Designing a minibinder for Campylobacter avium HslJ

The starting design is a 68-residue minibinder with three helices and a short final strand. Its first helix lies across a sheet of the target, and its strand pairs with one of the target's strands. That target is a META domain-containing protein from Campylobacter avium, the putative heat shock protein HslJ, possibly represented here by just one domain.

Target sequence: MLKKLTLCLFALLFITSCAKNTSELSSEKEKSVLATYELSVMKINNKSIKVPKGFEIILFDDNTLSYKGCNVGFGSYQKSDSEISVQISGLTRKMCEKNLMDLENTFVGAFRGEFKTQTSGKNISFINKNSNFFFNILEK

Starting binder: SAARNFRQAVEFLRKEGMLPEAEKFKRETEAYHEKVVLPSGLSPAQKDRALLDFMAPQLAKVGVELLD

Backbone model:
Amino acid sequence: MLKKLTLCLFALLFITSCAKNTSELSSEKEKSVLATYELSVMKINNKSIKVPKGFEIILFDDNTLSYKGCNVGFGSYQKSDSEISVQISGLTRKMCEKNLMDLENTFVGAFRGEFKTQTSGKNISFINKNSNFFFNILEK
Amino acid sequence: SAARNFRQAVEFLRKEGMLPEAEKFKRETEAYHEKVVLPSGLSPAQKDRALLDFMAPQLAKVGVELLD
């Protein structure tokens, strides 16, 4: 009697655990846009590179980000008042016009790790030892 | 984390209008997670790596490169 009841409880716990973990993996969470930044200039190793319109990042309130440029991508960030760390985790692999492809490769290659942030008016800069990224702050 | 990358990848594929691909990727990854990763004796970090290693080739087939 007790052994069979224990087996049923154990099976129920296993099924519940698997279902919960599967649900957590696949569960969709509601998120809101916190900020949209359009890249205008990159300064890489003291070389300024102007960026045409259309290169954007979006920060969400669940610490995820989206990227749009030549390709589109997704990643994560952690932000404090004056610092941000960023990581792009996935990116599409379409062929683009060479100049846009080169700009995107430069951006994605350098837009990683930790930065100091400086906000002034409708602009924000991400600054570290090797790279400065200058963004326009867009309305949501 | 592999779970965050998984959710973002599914959302991304759906948003790009790749619905059959998104649903296939979701089903197969959830099945691998449930049947292989969760019952393993792996550490949390090893479970995370195992899931990433499964997802990367699946996403590459539909034109998405997982970075790092």

The binder's Gln8, Phe12 and Leu66 gather around target Phe74, while its Phe6, His33 and Leu51 surround target Leu25. Along the paired strands, binder Gly63, Glu65 and Leu67 make backbone hydrogen bonds with target Arg93, Leu91 and Ser89, respectively.

All structures and binding changes here are computed predictions, not experimental observations. Each mutant is made from the best design so far, the incumbent, and compared with it. Residues belong to the binder unless marked as the target's.

1. Glu30, in the second helix, hydrogen-bonds to target Ser26. Can you judge whether Glu30Lys damages binding? Prediction: It doesn't; binding is stable. Lysine gives up the bond and only grazes target Leu25, so this exposed polar contact seems to be worth little. The starting design remains the incumbent.

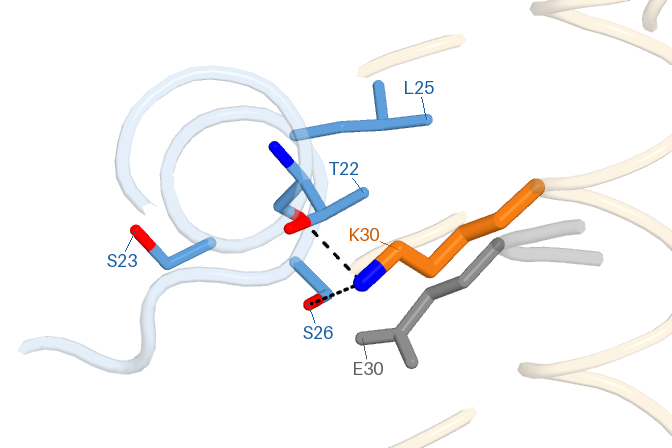
Glu30Lys near target Leu25 and Ser26, with the old side chain in gray, the new one in orange and target residues in blue. Dashes in these pictures mark polar contacts in a single prediction; the description keeps to bonds found in a majority of the models.

2. Arg4 in the first helix rests on target Thr64 and Ser76, His33 in the second on target Leu25, and Leu67 in the strand on target Ile88 and Ser89. Tighter or looser binding after Arg4Gln, His33Tyr and Leu67Arg together? Prediction: Tighter. Gln4 keeps target Thr64, and Tyr33 stays on target Leu25. Arg67 preserves the pairing with target Ser89 and adds a hydrogen bond to the backbone of target Ile88. That bond may help, but the three mutations cannot be credited separately. This mutant becomes the incumbent.

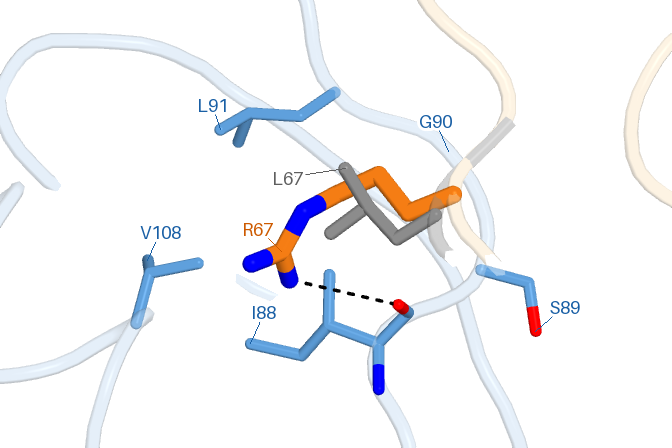
Leu67Arg beside target Ile88, Ser89, Gly90, Leu91 and Val108.

3. Ser43 sits in a loop and has no lasting contact with the target. Would Ser43Pro hurt the binder's grip? Prediction: No, binding should hold steady. Proline makes no regular contact either, and the loop apparently accepts its rigid backbone. The incumbent stays.

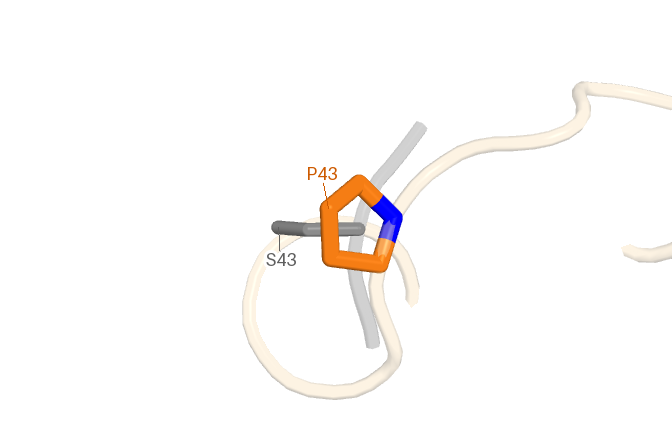
Ser43Pro, with no target residue near enough to draw.

4. In the incumbent, Arg7 of the first helix only brushes target Glu24, Leu25 and Ser27. Does Arg7Tyr hurt binding? Prediction: Yes, it does. Tyrosine settles on target Leu25 and Phe12 gains target Gly73, but Arg14 loses its salt bridge to target Glu28 and Val64 leaves target Phe74. A positive side chain may suit this acidic stretch better than a ring does. The mutation is dropped.

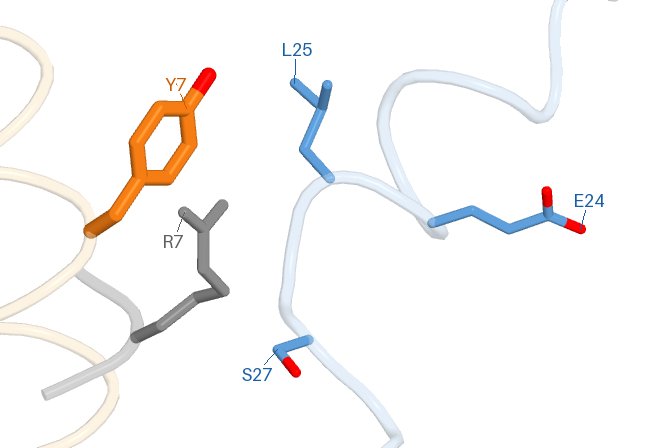
Arg7Tyr beside target Glu24, Leu25 and Ser27.

5. Gly63, in the loop leading into the strand, now lightly touches target Leu91, Thr92 and Arg93. Can you assess whether Gly63His damages binding? Prediction: It does; binding suffers. His63 makes a backbone hydrogen bond with target Arg93, so the contacts do not explain the loss. Perhaps the turn needs a backbone shape that glycine adopts more easily. Gly63 stays.

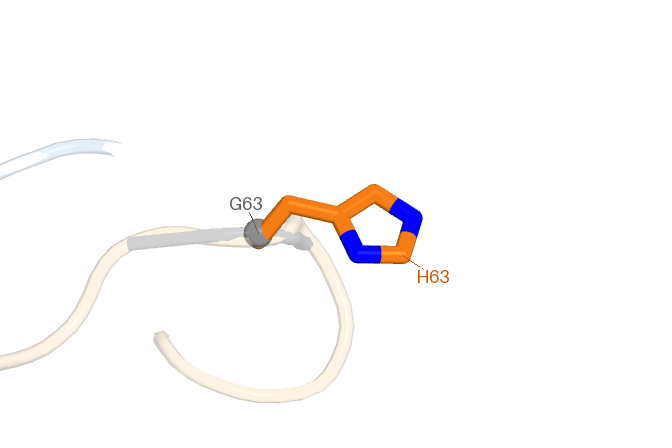
Gly63His, with no target residue within drawing range.

6. Glu30 hydrogen-bonds to target Ser26. Glu65 pairs with target Leu91, and also packs and forms a salt bridge with target Arg93. Arg67 bonds to the backbone of target Ile88 and Ser89. Tighter or looser after Glu30Asp, Glu65Gly and Arg67Lys? Prediction: Much looser. Asp30 hardly reaches target Ser26, Gly65 loses target Arg93, and Lys67 trades the bond to target Ile88 for contact with target Val108. The strand's backbone pairing survives, but the contacts of Arg14 with target Glu28 and Val64 with target Phe74 go. Gly65 is a likely suspect, since it removes a charge pair and favors strands poorly, though it is not tested alone. All three are discarded.

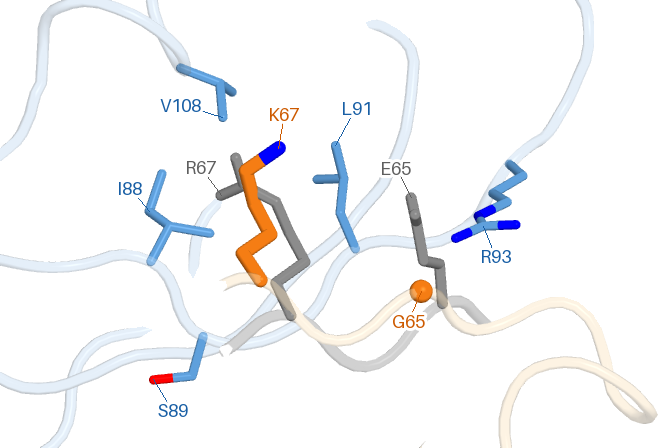
Arg67Lys and Glu65Gly with target Ile88, Ser89, Leu91, Arg93 and Val108.

7. Phe6, in the first helix, lies against target Leu25. Would Phe6Tyr weaken the binder's hold? Prediction: No, binding should stay about level. The ring still covers target Leu25, presumably with room for the added hydroxyl. Arg7 picks up target Ser27 and Tyr33 bonds to target Glu24, while Glu30 releases target Ser26. The incumbent is kept.

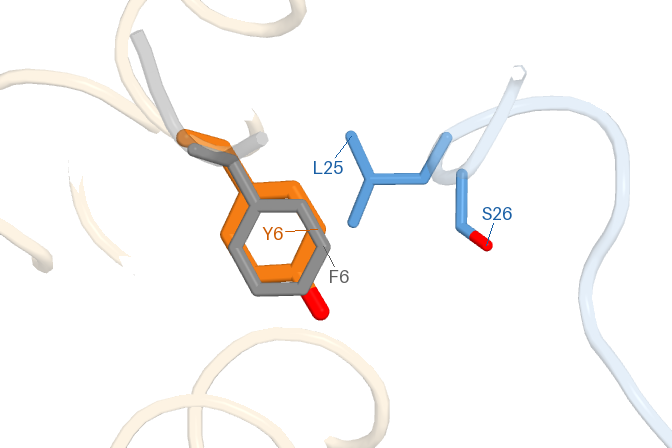
Phe6Tyr beside target Leu25 and Ser26.

8. The loop residue Leu38 just skims target Thr22. Does Leu38Gln hurt binding? Prediction: No, binding is essentially unchanged. Glutamine hydrogen-bonds to target Glu24, while Arg14 loses its salt bridge to target Glu28. These peripheral contacts may cancel, or may simply count for little. Leu38 stays.

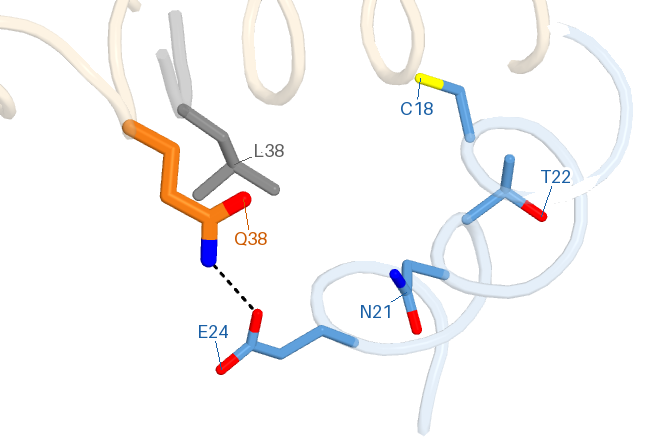
Leu38Gln near target Cys18, Asn21, Thr22 and Glu24.

9. Pro57 lies in the third helix, without a stable target contact. Can you tell whether Pro57Ala damages binding? Prediction: It doesn't; binding improves. Ala57 also stays clear of the target. Phe12 gains target Gly73, while Glu30 loses target Ser26 and Val64 loses target Phe74, which hardly explains a gain. Alanine restores the backbone hydrogen-bond donor that proline lacks, so it may steady the helix that precedes the strand. This mutant is the new incumbent.

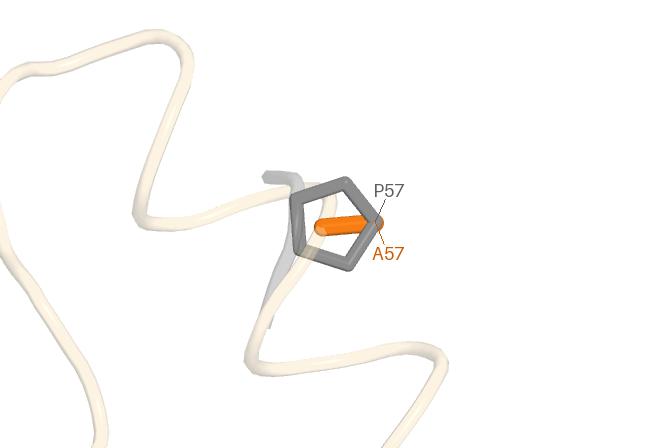
Pro57Ala, with the old binder laid onto the new pose and no target residue close enough to draw.

10. Asn5, early in the first helix, hydrogen-bonds to target Ser89. Tighter or looser binding after Asn5Pro? Prediction: Neither, really. Proline gives up that bond and only grazes target Phe74, and Ala9 loses its contact with the same ring. The bond seems dispensable, and proline is often tolerated near the start of a helix. The incumbent stands.

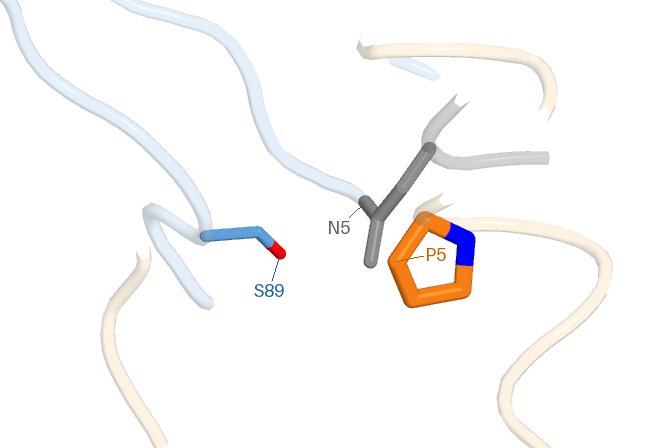
Asn5Pro near target Ser89.

11. Arg7 now has no regular target contact. In the strand, Val64 brushes target Leu91 and Thr92, while Glu65 pairs with target Leu91 and leans on target Arg93. Would Arg7Gly, Val64Arg and Glu65Asp together hurt the binder's grip? Prediction: Yes, they would weaken binding severely. No reliable bound arrangement emerges, so new contacts cannot be read. Glycine may loosen the helix, and both strand mutations may disturb the pairing, but their shares are unknown. None is kept.

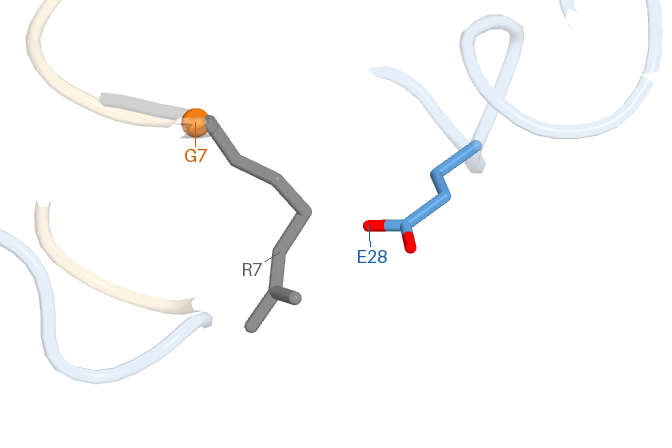
Arg7Gly near target Glu28, with the mutant laid onto the earlier design's pose.

12. Glu16 in the first helix skims target Val72, Glu65 engages target Leu91 and Arg93, and the strand's Leu66 rests on target Phe74. Do Glu16Lys, Glu65Asp and Leu66Val hurt binding? Prediction: Yes, badly, and the mutant's placement is uncertain. Aspartate and valine are both shorter than what they replace and may fall short of their partners. Glu65Asp also appeared in the previous mutant, which raises suspicion without isolating it. The incumbent is retained.

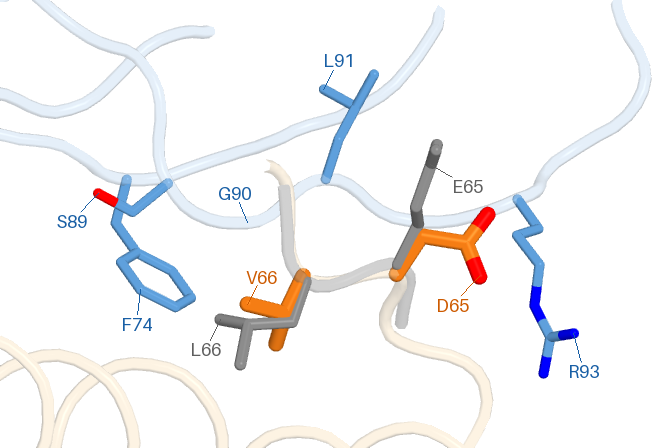
Glu65Asp and Leu66Val with target Phe74, Ser89, Gly90, Leu91 and Arg93.

13. In the first helix, Ala9 sits against target Phe74 and Glu11 forms a salt bridge with target Lys31. Glu30 is only just in touch with target Thr22. Can you assess whether Ala9Glu, Glu11Asn and Glu30Ser damage binding? Prediction: They do; binding suffers greatly, and no trustworthy docking is found. Pressing a charge against a hydrophobic ring and removing a salt bridge could each be costly, though this mutant cannot separate them. It is set aside.

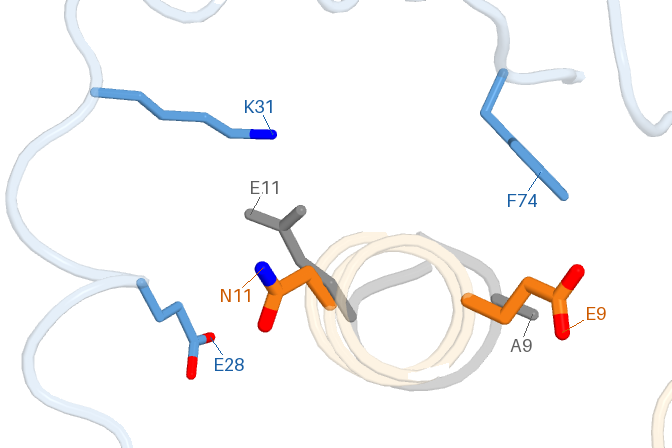
Ala9Glu and Glu11Asn with target Glu28, Lys31 and Phe74.

14. Val64 makes only glancing contact with target Leu91 and Thr92. Tighter or looser binding after Val64Phe? Prediction: Much looser. The new ring does pack against target Phe74 and Thr92, while Asn5 loses its bond to target Ser89. The added contact may come at the price of crowding, since Phe12 already occupies that patch. Val64 stays.

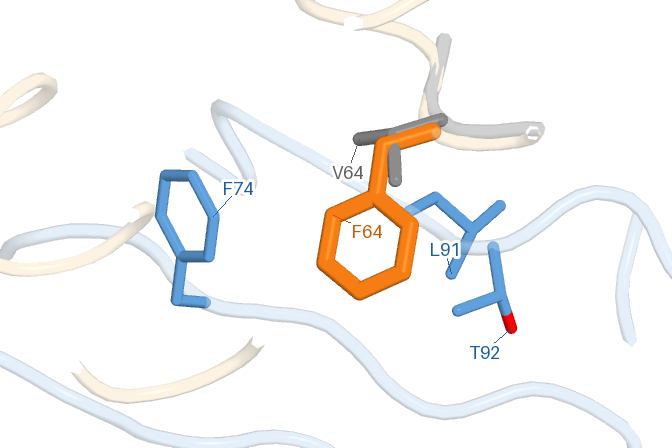
Val64Phe beside target Phe74, Leu91 and Thr92.

15. Arg67 pairs with and packs against target Ser89, and bonds to the backbone of target Ile88. Would Arg67Val hurt the binder's grip? Prediction: Yes, it would weaken binding. Valine keeps both interactions with target Ser89 but loses the bond to target Ile88. Glu65 regains its salt bridge to target Arg93, and Ala9 leaves target Phe74. Arginine's reach and hydrogen-bonding tip probably suit this spot better than a short hydrophobic group. Arg67 is retained.

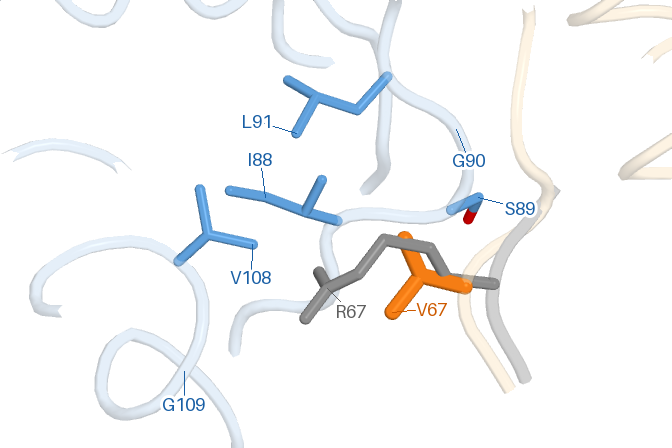
Arg67Val with target Ile88, Ser89, Gly90, Leu91, Val108 and Gly109.

16. Leu66 extends from the strand onto target Phe74. Does Leu66His hurt binding? Prediction: Yes, severely, with no dependable bound structure. A polar ring is probably a poor substitute for leucine in this hydrophobic cluster. Because the mutation comes alone, it points directly to the importance of position 66, which stays leucine.

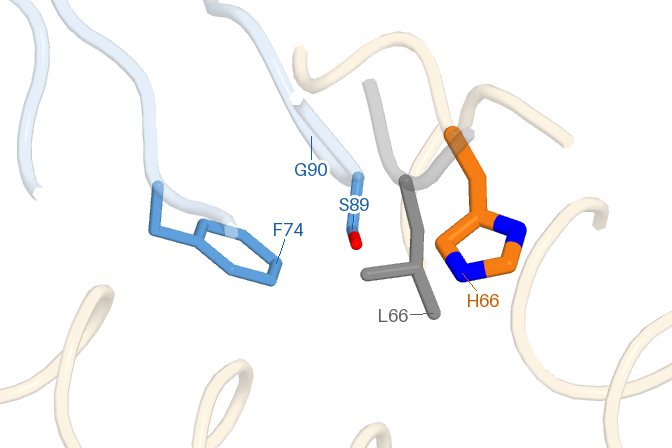
Leu66His near target Phe74, Ser89 and Gly90.

17. Phe12, in the first helix, covers target Val72, Gly73, Phe74 and Thr92. Can you judge whether Phe12Leu damages binding? Prediction: It doesn't; binding improves greatly. Leucine gives up target Thr92 but keeps the rest. Gln4 now packs on target Thr64, Asn5 moves from target Ser89 to Phe74, and Gln8 gains a hydrogen bond to the backbone of target Leu65. The smaller hydrophobic side chain seems to let the helix seat better on the sheet. This mutant becomes the incumbent.

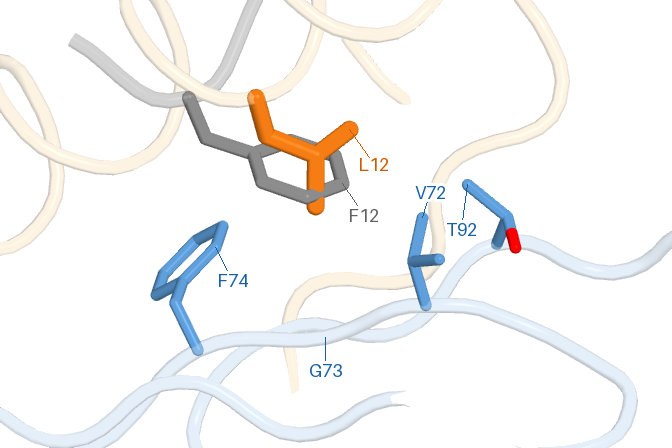
Phe12Leu against target Val72, Gly73, Phe74 and Thr92.

18. Leu38, in its loop, now has no consistent contact with the target. Tighter or looser binding after Leu38Ile? Prediction: Neither, really. Isoleucine has none either, although Arg7 comes to rest on target Leu25. As with glutamine earlier, the position appears tolerant. The incumbent is unchanged.

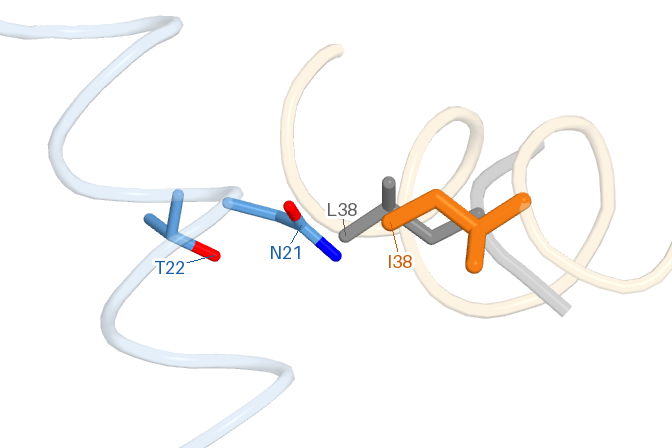
Leu38Ile near target Asn21 and Thr22.

The best design overall is mutant 17, carrying Arg4Gln, Phe12Leu, His33Tyr, Pro57Ala and Leu67Arg. It is predicted to bind far better than the starting design, and its interface is modelled with confidence.

Final binder: SAAQNFRQAVELLRKEGMLPEAEKFKRETEAYYEKVVLPSGLSPAQKDRALLDFMAAQLAKVGVELRD

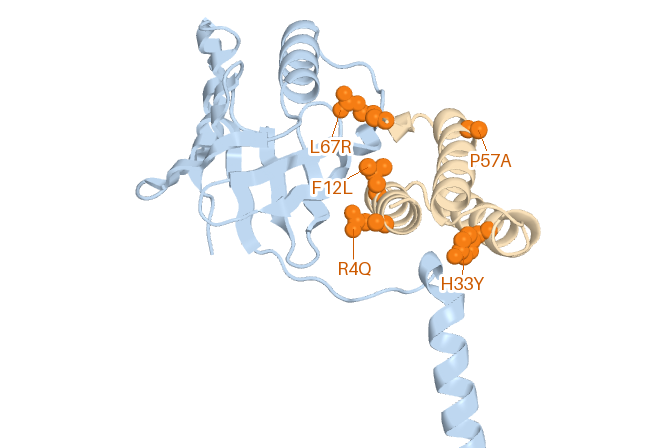
The whole final complex, with the target in pale blue, the binder in pale orange and the side chains that differ from the start as orange spheres.

The predictions favor a binder that covers target Phe74 with hydrophobic side chains of modest size: leucine at 12 and 66, with a small Ala9 and a compact Val64 nearby. Gln8 adds hydrogen bonds to the target's backbone, and Glu11 pairs with target Lys31. At the second hydrophobic patch, the rings at 6 and 33 join Ala3 and Leu51 around target Leu25.

They also favor an intact strand alongside target Ser89 to Arg93, entered through Gly63. Glutamate at 65 offers the length and charge to meet target Arg93, although its replacements were only tested in combination. Arginine is preferred to valine at 67, even though its bond to target Ile88 does not persist in the final model. Behind the interface, alanine is preferred to proline in the third helix.

The changes to avoid, by these predictions, are a bulky ring at 64, histidine at 63 or 66, tyrosine at 7, and probably a charge at 9 or a shorter residue at 65. Positions 5, 30, 38 and 43 look forgiving. Extra contacts alone are a poor guide, since the largest predicted gain comes from a smaller side chain that appears to fit better.